User: The target is a VbhA domain-containing antitoxin protein from Cyanophyceae, and the binder is an antibody Fv.

Target: MGSIGEIVRHAMYSNHLSAEAEHQLRKLLRGGCTLDDTRAFTQLQAAIVDGWVTQESRERWLQQTQREMVMLR

Starting design: VH: EVQLVESGGGLVQPGGSLRLSCAASGFFLSLYLIHWVRQAPGKGLEWVAEFNILEDDTYYADSVKGRFTISADTSKNTAYLQMNSLRAEDTAVYYCARGSPGGFLLLGSNSLEYWGQGTLVTVSS VL: DIQMTQSPSSLSASVGDRVTITCRASQSILDYLAWYQQKPGKAPKLLIYSASSLQSGVPSRFSGSRSGTDFTLTISSLQPEDFATYYCQQGLLSILTFGQGTKVEIK

Folding the sequences together gives this model.
């Protein structure tokens, strides 16, 4: 059982991936990942694409995009 | 059109410092990952650093960790690479490049579509 | 760290030849691999992203493929303008690693 799997399970259960959890996930992936880690990561990606898991960093990005478009006016 | 222009390269002695700039146009710097990639003369490409400005999140190659710092001034749409404790092996052309939107990379690949023309840093004793 | 082992380091070929360059990743990187072309004195140019997707404006003689952790760039019929150095790059999240490069020389 790896820390990547724990982050994915928590995100799936809470329907949310925090920016902090995403940061930890990126750090763990630098150290290499197993086949099980890759499967967990792929499941999380699918859940984010489907809208089942919201992603704090993406929500911030969308808000910033809206601010930048308003500032152009 | 999307453009990246590096500046600030030059000759510096070992142990010295230098700050590179990457001026972006045609897009908002805060909305994309910004990377630095270097190439020593006659050598291959080496990734140096990544900056997610919106999340204030940075990553560095082991070869530069603790010596280089990436930053940005969004009011000037410009990223920076502060290079301290420079060594001869840091001699290279330094490129900045635009990566994926927003740094939420779980949904996309991290490829570098737009590159600047590079700025040469020479560290010689 | 994810290591990318690129081969060969150099090759010579004639116009019209089929050229194959390979990269092997030290662990699974899914499809997060890109191929770049670099000519002397120029910045690298993206050819292939996501292992097999052709970048806009890149000639169709270039193609990419994946088998597990083995990735291949193929030039189906080498042209004189394809003289360059080619790099693979893994992009699994926040760690980017380039292969050592393959210099393609035209006979």
């Amino acid at each position: 059982m790896g820390s990547i799997g724990e982050i994915v399970r928590h995100a799936m259960y809470s329907n949310h991936l925090s920016a902090e959890a995403e940061h930890q996930l990126r750090k763990l992936l630098r150290g290499g990942c197993t086949l099980d880690d890759t499967r967990a990561f792929t499941q999380l990606q699918a859940a984010i694409v489907d809208g089942w898991v919201t992603q704090e960093s993406r929500e911030r990005w969308l808000q910033q995009t809206q601010r930048e478009m308003v500032m152009l006016r | 059109e999307v453009q990246l222009v590096e500046s600030g390269g030059g000759l510096v002695q070992p142990g010295g410092s230098l700050r590179l700039s990457c001026a972006a146009s045609g897009f908002f710097l805060s909305l994309y990952l910004i990377h630095w990639v270097r190439q020593a003369p006659g050598k291959g490409l080496e990734w140096v650093a990544e900056f997610n400005i919106l999340e204030d999140d940075t990553y560095y190659a082991d070869s530069v960790k603790g010596r280089f710092t990436i930053s940005a001034d969004t009011s000037k749409n410009t990223a920076y690479l502060q290079m301290n404790s420079l060594r001869a092996e840091d001699t290279a052309v330094y490129y900045c490049a635009r990566g994926s939107p927003g740094g939420f990379l779980l949904l996309g690949s991290n490829s570098l579509e737009y590159w600047g023309q590079g700025t040469l840093v020479t560290v010689s004793s | 760290d994810i290591q990318m082992t690129q081969s060969p380091s150099s090759l010579s070929a004639s116009v019209g030849d089929r050229v194959t360059i390979t990269c092997r990743a030290s662990q699974s990187i899914l499809d997060y691999l890109a191929w770049y072309q670099q000519k002397p004195g120029k910045a690298p140019k993206l050819l292939i992203y996501s292992a097999s997707s052709l970048q806009s404006g890149v000639p169709s003689r270039f193609s990419g493929s994946r088998s597990g952790t083995d990735f291949t760039l193929t030039i189906s019929s080498l042209q004189p303008e394809d003289f360059a150095t080619y790099y693979c790059q893994q992009g699994l999240l926040s760690i980017l690693t380039f292969g050592q490069g393959t210099k393609v020389e035209i006979k």

How does the antibody sit?

Expert: It lies across a mostly helical surface. VH L31, L54 and P101 gather around the target's W61, VH L106 lies against its F41, L44 and I48, and VL CDR3 meets its R26, L29 and R30. Binder residues carry a VH or VL label, and unlabelled ones are the target's, with each chain numbered sequentially. All structures and binding effects here are model predictions, so experiments might show otherwise.

User: Characterise the effect of VH L31W with VL L30I.

Expert: VH L31 touches W61, Q64 and T65, and VL L30 touches T38 and F41. Predicted binding improves, and this design becomes the parent sequence. The tryptophan keeps a backbone hydrogen bond to W61, spreads over T65, E68 and M69, and hydrogen-bonds to E68. The isoleucine keeps the same partners, so the broad indole ring seems the likelier contributor, though the mutations come together.

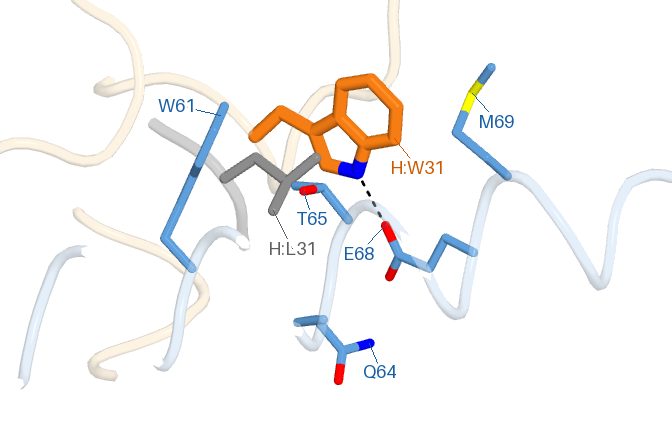
VH L31W beside W61, Q64, T65, E68 and M69, with the old side chain gray, the new one orange and target residues blue. In every panel, a dashed line is a polar contact in that particular model; the discussion ignores those that don't recur across predictions.

User: Does VL L92F compromise binding relative to the parent sequence?

Expert: VL L92 has no stable target contact here. The design is predicted to match the parent sequence, which stays. The ring reaches F41, and VL S94 gains a hydrogen bond to R26, but these contacts apparently add little.

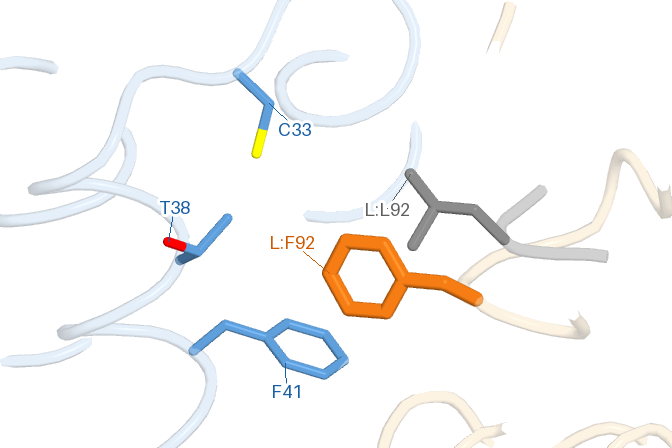
VL L92F near C33, T38 and F41.

User: How does VH F28A with VH G103N fare?

Expert: VH F28 rests against L72, and the VH G103 backbone hydrogen-bonds to R26. The design fares worse in the predictions and is dropped. Alanine loses L72, while asparagine still bonds to R26. Either lost hydrophobic contact or reduced CDR3 flexibility could be responsible.

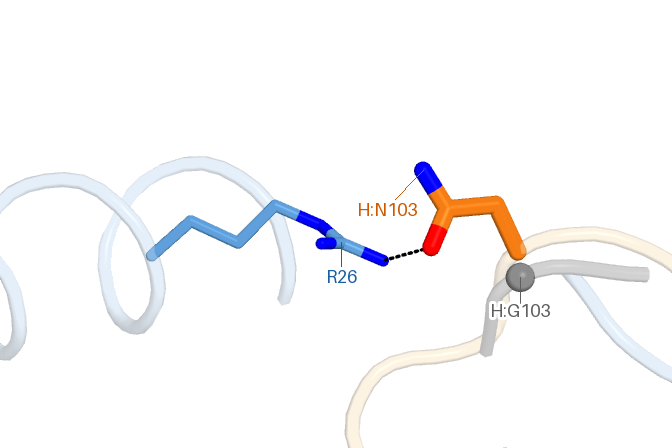
VH G103N beside R26.

User: What would you anticipate from VH P101F with VL L93E?

Expert: VH P101 sits against W61, and VL L93 against R26 and R30. A large decline is predicted. The antibody cannot be placed reliably, so its new contacts are unknown. Glutamate might seem suited to two arginines, but losing the leucine's nonpolar surface or the proline's hold on loop shape may outweigh that.

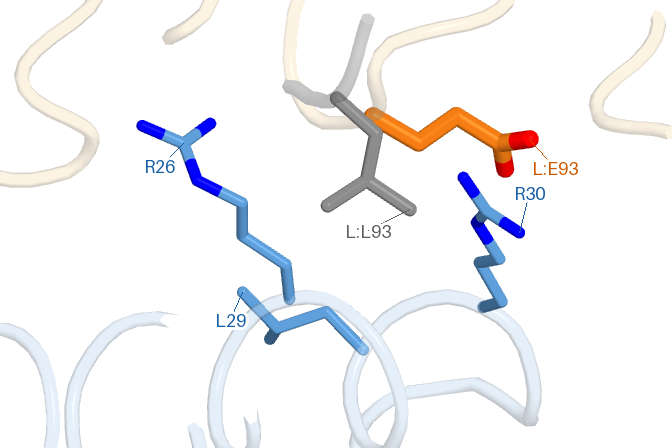
VL L93E with R26, L29 and R30.

User: What effect do VH Y59W and VL S94G have?

Expert: VH Y59, in CDR2, only grazes R30, and VL S94, in CDR3, only grazes R26. Predicted binding improves greatly, making this the new parent sequence. Tryptophan lies across H23, R26 and K27, the glycine backbone hydrogen-bonds to R26, and VH E50 gains a salt bridge to that arginine, while VH G103 releases it. A large aromatic face suits long basic side chains, and glycine may make room for this arrangement.

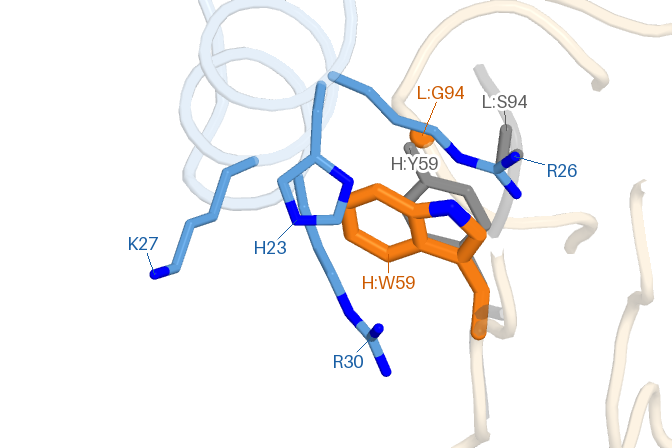
VH Y59W and VL S94G with H23, R26, K27 and R30, the old binder overlaid on the new pose.

User: Does VH G102P weaken binding?

Expert: This CDR3 glycine just brushes W61. Predicted binding matches the parent sequence, so the mutation is not kept. Proline settles against W61, but VL Y32 loses its hydrogen bond to Q45, among other shifts, and gains and losses may cancel.

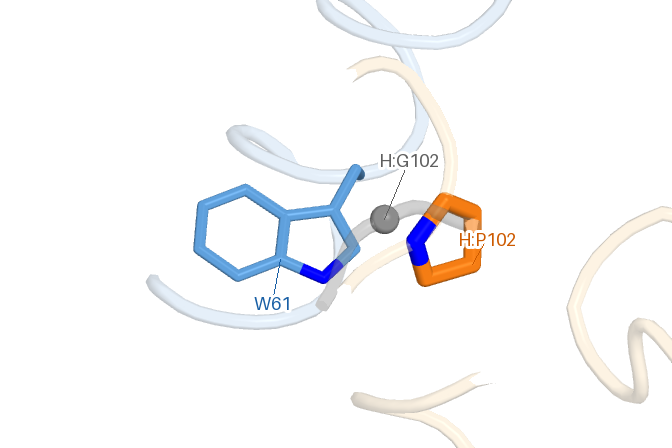
VH G102P beside W61.

User: How does VL G94Y compare with the parent sequence?

Expert: The glycine bonds to R26 through its backbone. The design is predicted to fare worse. Tyrosine lies against L29 and R30 instead, and a salt bridge from VH D62 to R30 disappears. The bulky ring probably disturbs the fit around the two arginines.

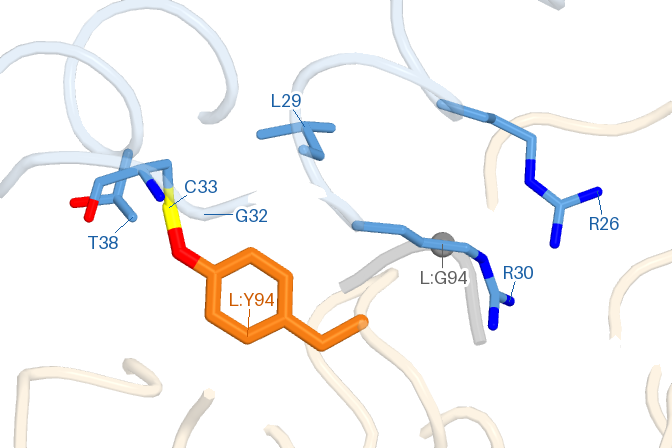
VL G94Y among R26, L29, R30 and nearby target residues.

User: What would you expect from VH W59Y with VH F104H?

Expert: VH W59 covers H23, R26 and K27, while VH F104 hardly reaches E22 and Q55. A decline is expected. Tyrosine hydrogen-bonds to H23 and touches R26 and R30, but leaves K27. Histidine bonds to R58 and meets W61. The smaller ring at VH 59 may cover the helix less well, though this pair alone cannot establish that.

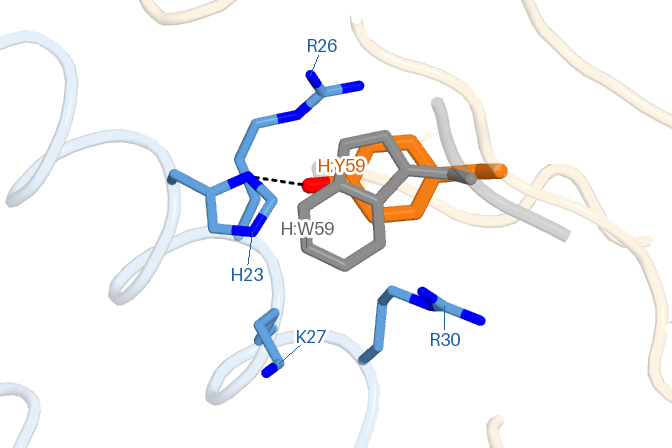
VH W59Y with H23, R26, K27 and R30.

User: Characterise VH E50L combined with VL L92F.

Expert: VH E50 forms a salt bridge with R26, and VL L92 now touches F41. Modelled binding suffers. The new leucine makes no lasting contact, and the phenylalanine meets L29, its backbone bonding to R30. Since VL L92F is neutral in the earlier parent sequence, the lost charge is the likelier cause, even though VH D57 now pairs with R26.

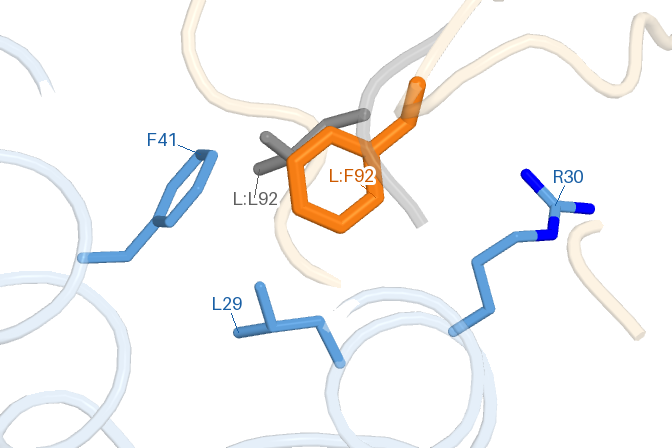
VL L92F with L29, R30 and F41.

User: Does VH D57L compromise binding?

Expert: This CDR2 aspartate hydrogen-bonds to H23. The design is computed to match the parent sequence, which is retained. Leucine rests against the same histidine, suggesting that either polar or nonpolar contact serves here.

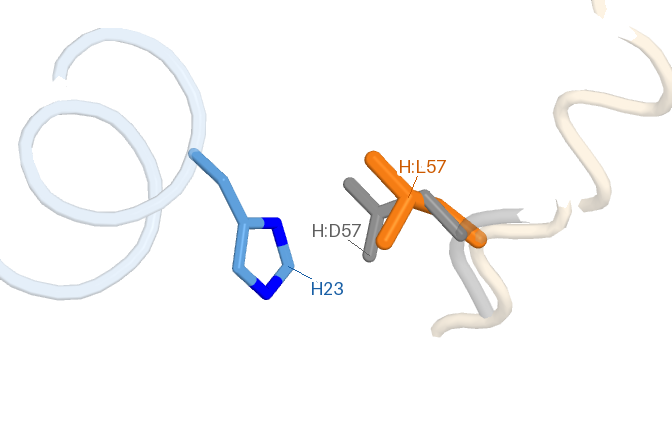
VH D57L beside H23.

User: How does VH W31N with VH L105Q fare?

Expert: VH W31 covers T65, E68 and M69, and VH L105 leans on R26. The design is predicted to fare worse. Asparagine preserves the hydrogen bonds to W61 and E68 but not the packing, and glutamine scarcely reaches R26. Both mutations remove nonpolar surface, and either loss could explain the result.

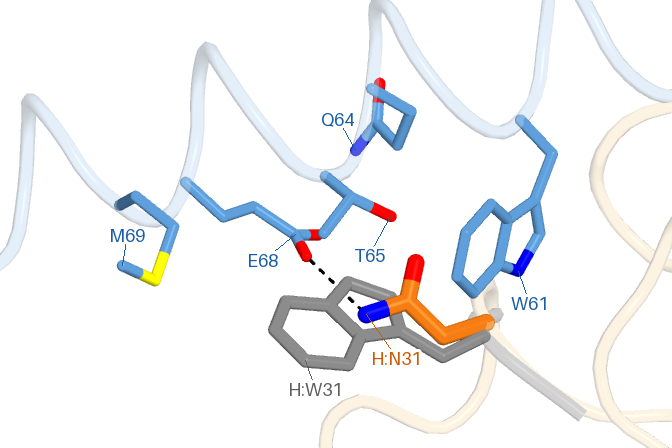
VH W31N with W61, Q64, T65, E68 and M69.

User: What would you anticipate from VH F104H alone?

Expert: The phenylalanine makes only glancing contact with E22 and Q55. Essentially no change is predicted, and the parent sequence stands. Histidine again bonds to R58 and touches W61, while VL L93 replaces VL G94 as a backbone partner for R26. This points to VH W59Y as the harmful half of the earlier pair.

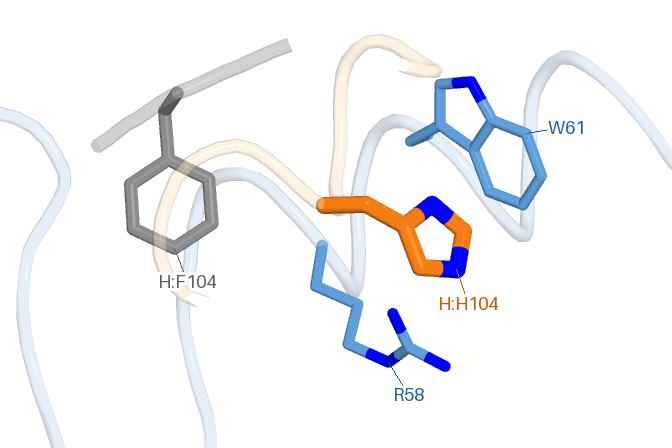
VH F104H with R58 and W61, the old binder overlaid on the new pose.

User: Describe the effect of VH F104V with VL L92Y.

Expert: VH F104 skims E22 and Q55, and VL L92 contacts F41. Predicted binding is about unaltered, and neither mutation is kept. Valine just grazes R58, and tyrosine turns to L29, so both positions appear tolerant. The VH D62 salt bridge and VL G94 hydrogen bond both vanish, suggesting that neither is essential.

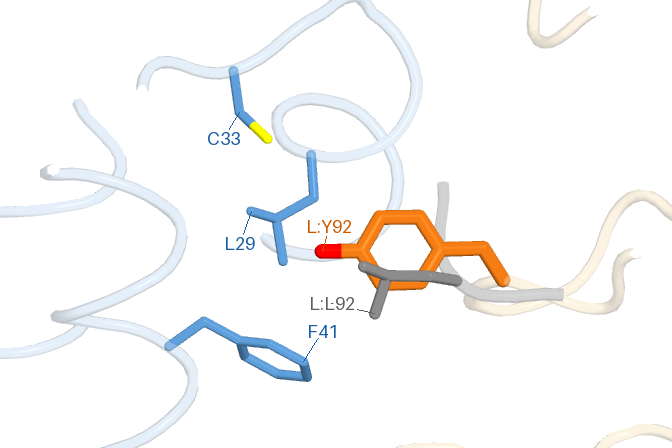
VL L92Y with L29, C33 and F41.

User: Do VH L54Y and VH L106R compromise binding?

Expert: VH L54 touches W61 and Q64, while VH L106 nestles among F41, L44 and I48, its backbone bonded to Q45. Yes, predicted binding is severely compromised, and no dependable arrangement of the complex emerges. Putting a charge into a hydrophobic patch is a plausible cause, though the larger tyrosine could also interfere.

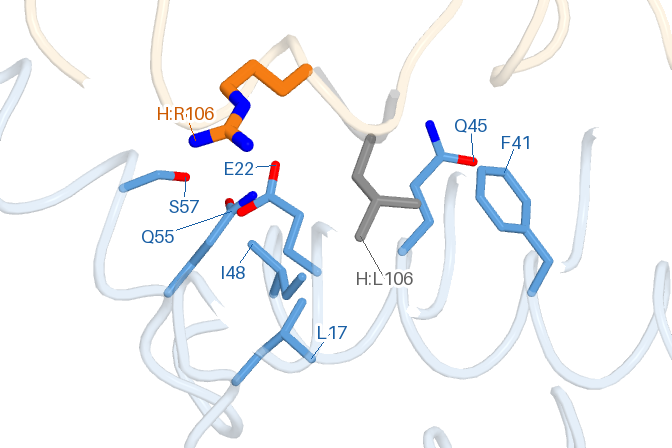
VH L106R near F41, Q45 and I48, the variant overlaid on the earlier design's pose.

User: How does VH F104R with VL Q27L fare?

Expert: VH F104 lies at the fringe of E22 and Q55, and VL Q27 hydrogen-bonds to the C33 backbone. The design fares about equally in the predictions and is not adopted. Arginine bonds to Q55 through its backbone but brings positive charge near R26, while leucine contacts G31 and G32. These exchanges may roughly balance.

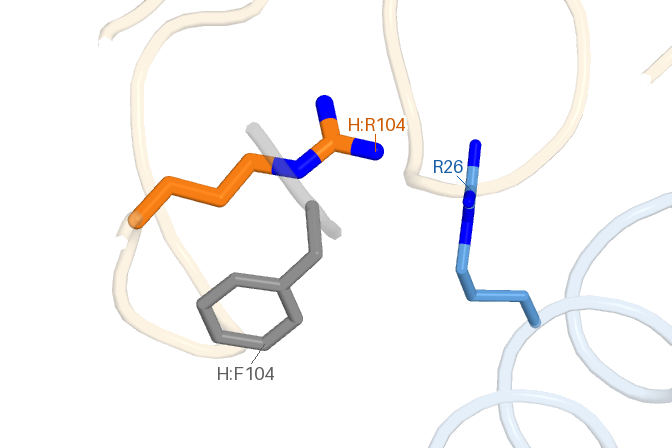
VH F104R near R26, the old binder overlaid on the new pose.

User: What would you expect from VH S30P with VH P101L?

Expert: VH S30 lightly touches E68, and VH P101 sits against W61. A steep decline is predicted, with a placement too uncertain to show contacts. Both designs that replace VH P101 behave this way, hinting that it shapes CDR3. Each carries another mutation, however, and a new proline could distort CDR1.

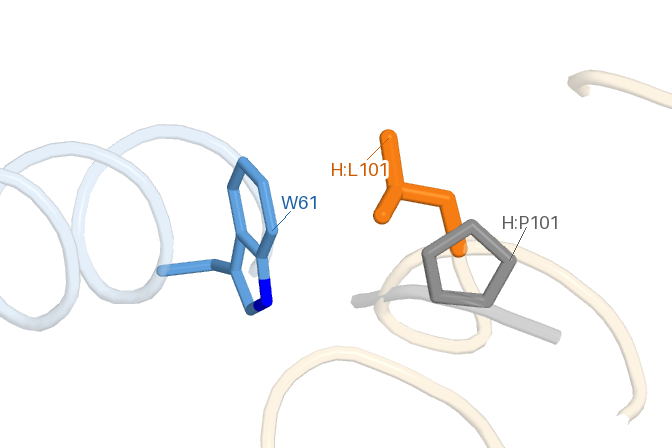
VH P101L beside W61.

User: Characterise the effect of VH W31L with VH W59Y.

Expert: VH W31 covers T65, E68 and M69, and VH W59 covers H23, R26 and K27. Predicted binding suffers greatly when both revert. Leucine loses M69 and the hydrogen bond to E68, and tyrosine loses K27. The drop exceeds that of the other design carrying VH W59Y, suggesting that both tryptophans contribute.

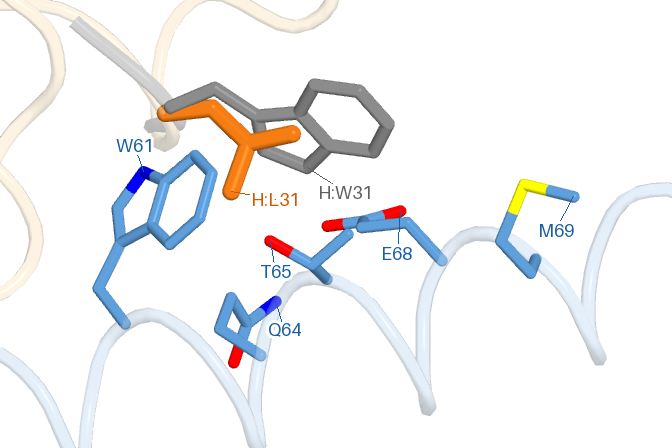
VH W31L with W61, Q64, T65, E68 and M69.

User: Does VH L105F compromise binding?

Expert: This CDR3 leucine rests against R26. No, the mutation is a predicted improvement and joins the parent sequence. Phenylalanine keeps R26 and also reaches L29, probably because its flat ring can lie along the arginine while adding hydrophobic contact.

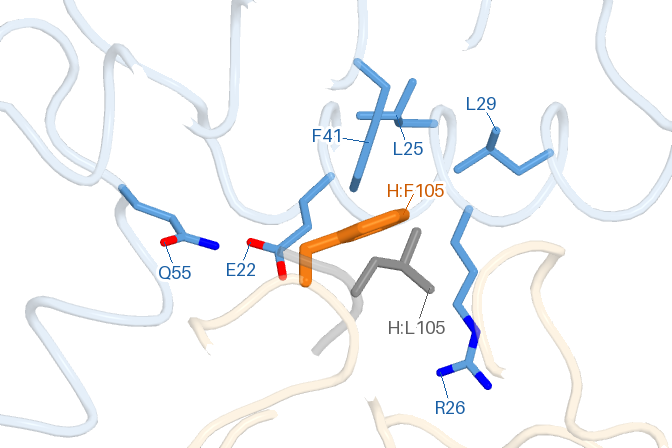
VH L105F with R26, L29 and surrounding target residues.

User: Which design is best overall?

Expert: The one carrying VH L31W, Y59W and L105F with VL L30I and S94G. It is predicted to bind far better than the starting design, with a confidently modelled interface.

Final design: VH: EVQLVESGGGLVQPGGSLRLSCAASGFFLSWYLIHWVRQAPGKGLEWVAEFNILEDDTWYADSVKGRFTISADTSKNTAYLQMNSLRAEDTAVYYCARGSPGGFFLLGSNSLEYWGQGTLVTVSS VL: DIQMTQSPSSLSASVGDRVTITCRASQSIIDYLAWYQQKPGKAPKLLIYSASSLQSGVPSRFSGSRSGTDFTLTISSLQPEDFATYYCQQGLLGILTFGQGTKVEIK

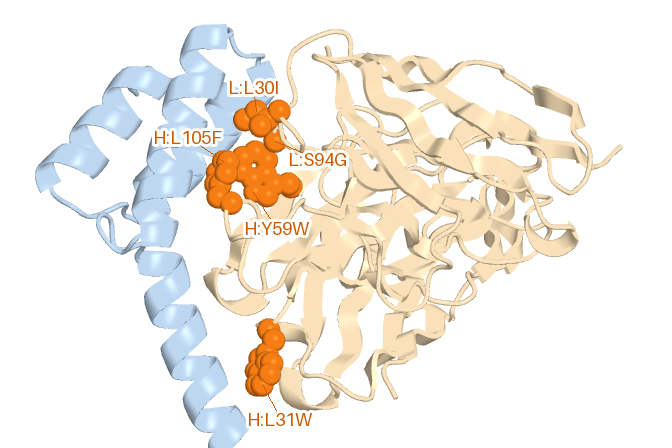
The final complex, with the target pale blue, the binder pale orange and side chains that differ from the start as orange spheres.

User: What does this target want from a binder?

Expert: The predictions favor broad aromatic side chains on two helical patches. Around R26, they favor tryptophan at VH 59 and phenylalanine at VH 105, probably supported by an acid at VH 50 and a small residue at VL 94. From W61 to M69, they favor tryptophan at VH 31, with VH L54 and P101 against W61. Hydrogen bonds alone seem a poor substitute for that coverage. VH 57, VH 104 and VL 92 tolerate the substitutions tried, without predicted gain.

The predictions argue against shrinking either tryptophan or putting bulk at VL 94. More tentatively, since the evidence comes from paired mutations, they discourage removing the VH E50 charge, replacing VH P101, or introducing charge at VL 93 or VH 106, although VH L106 is not among the final model's steady contacts.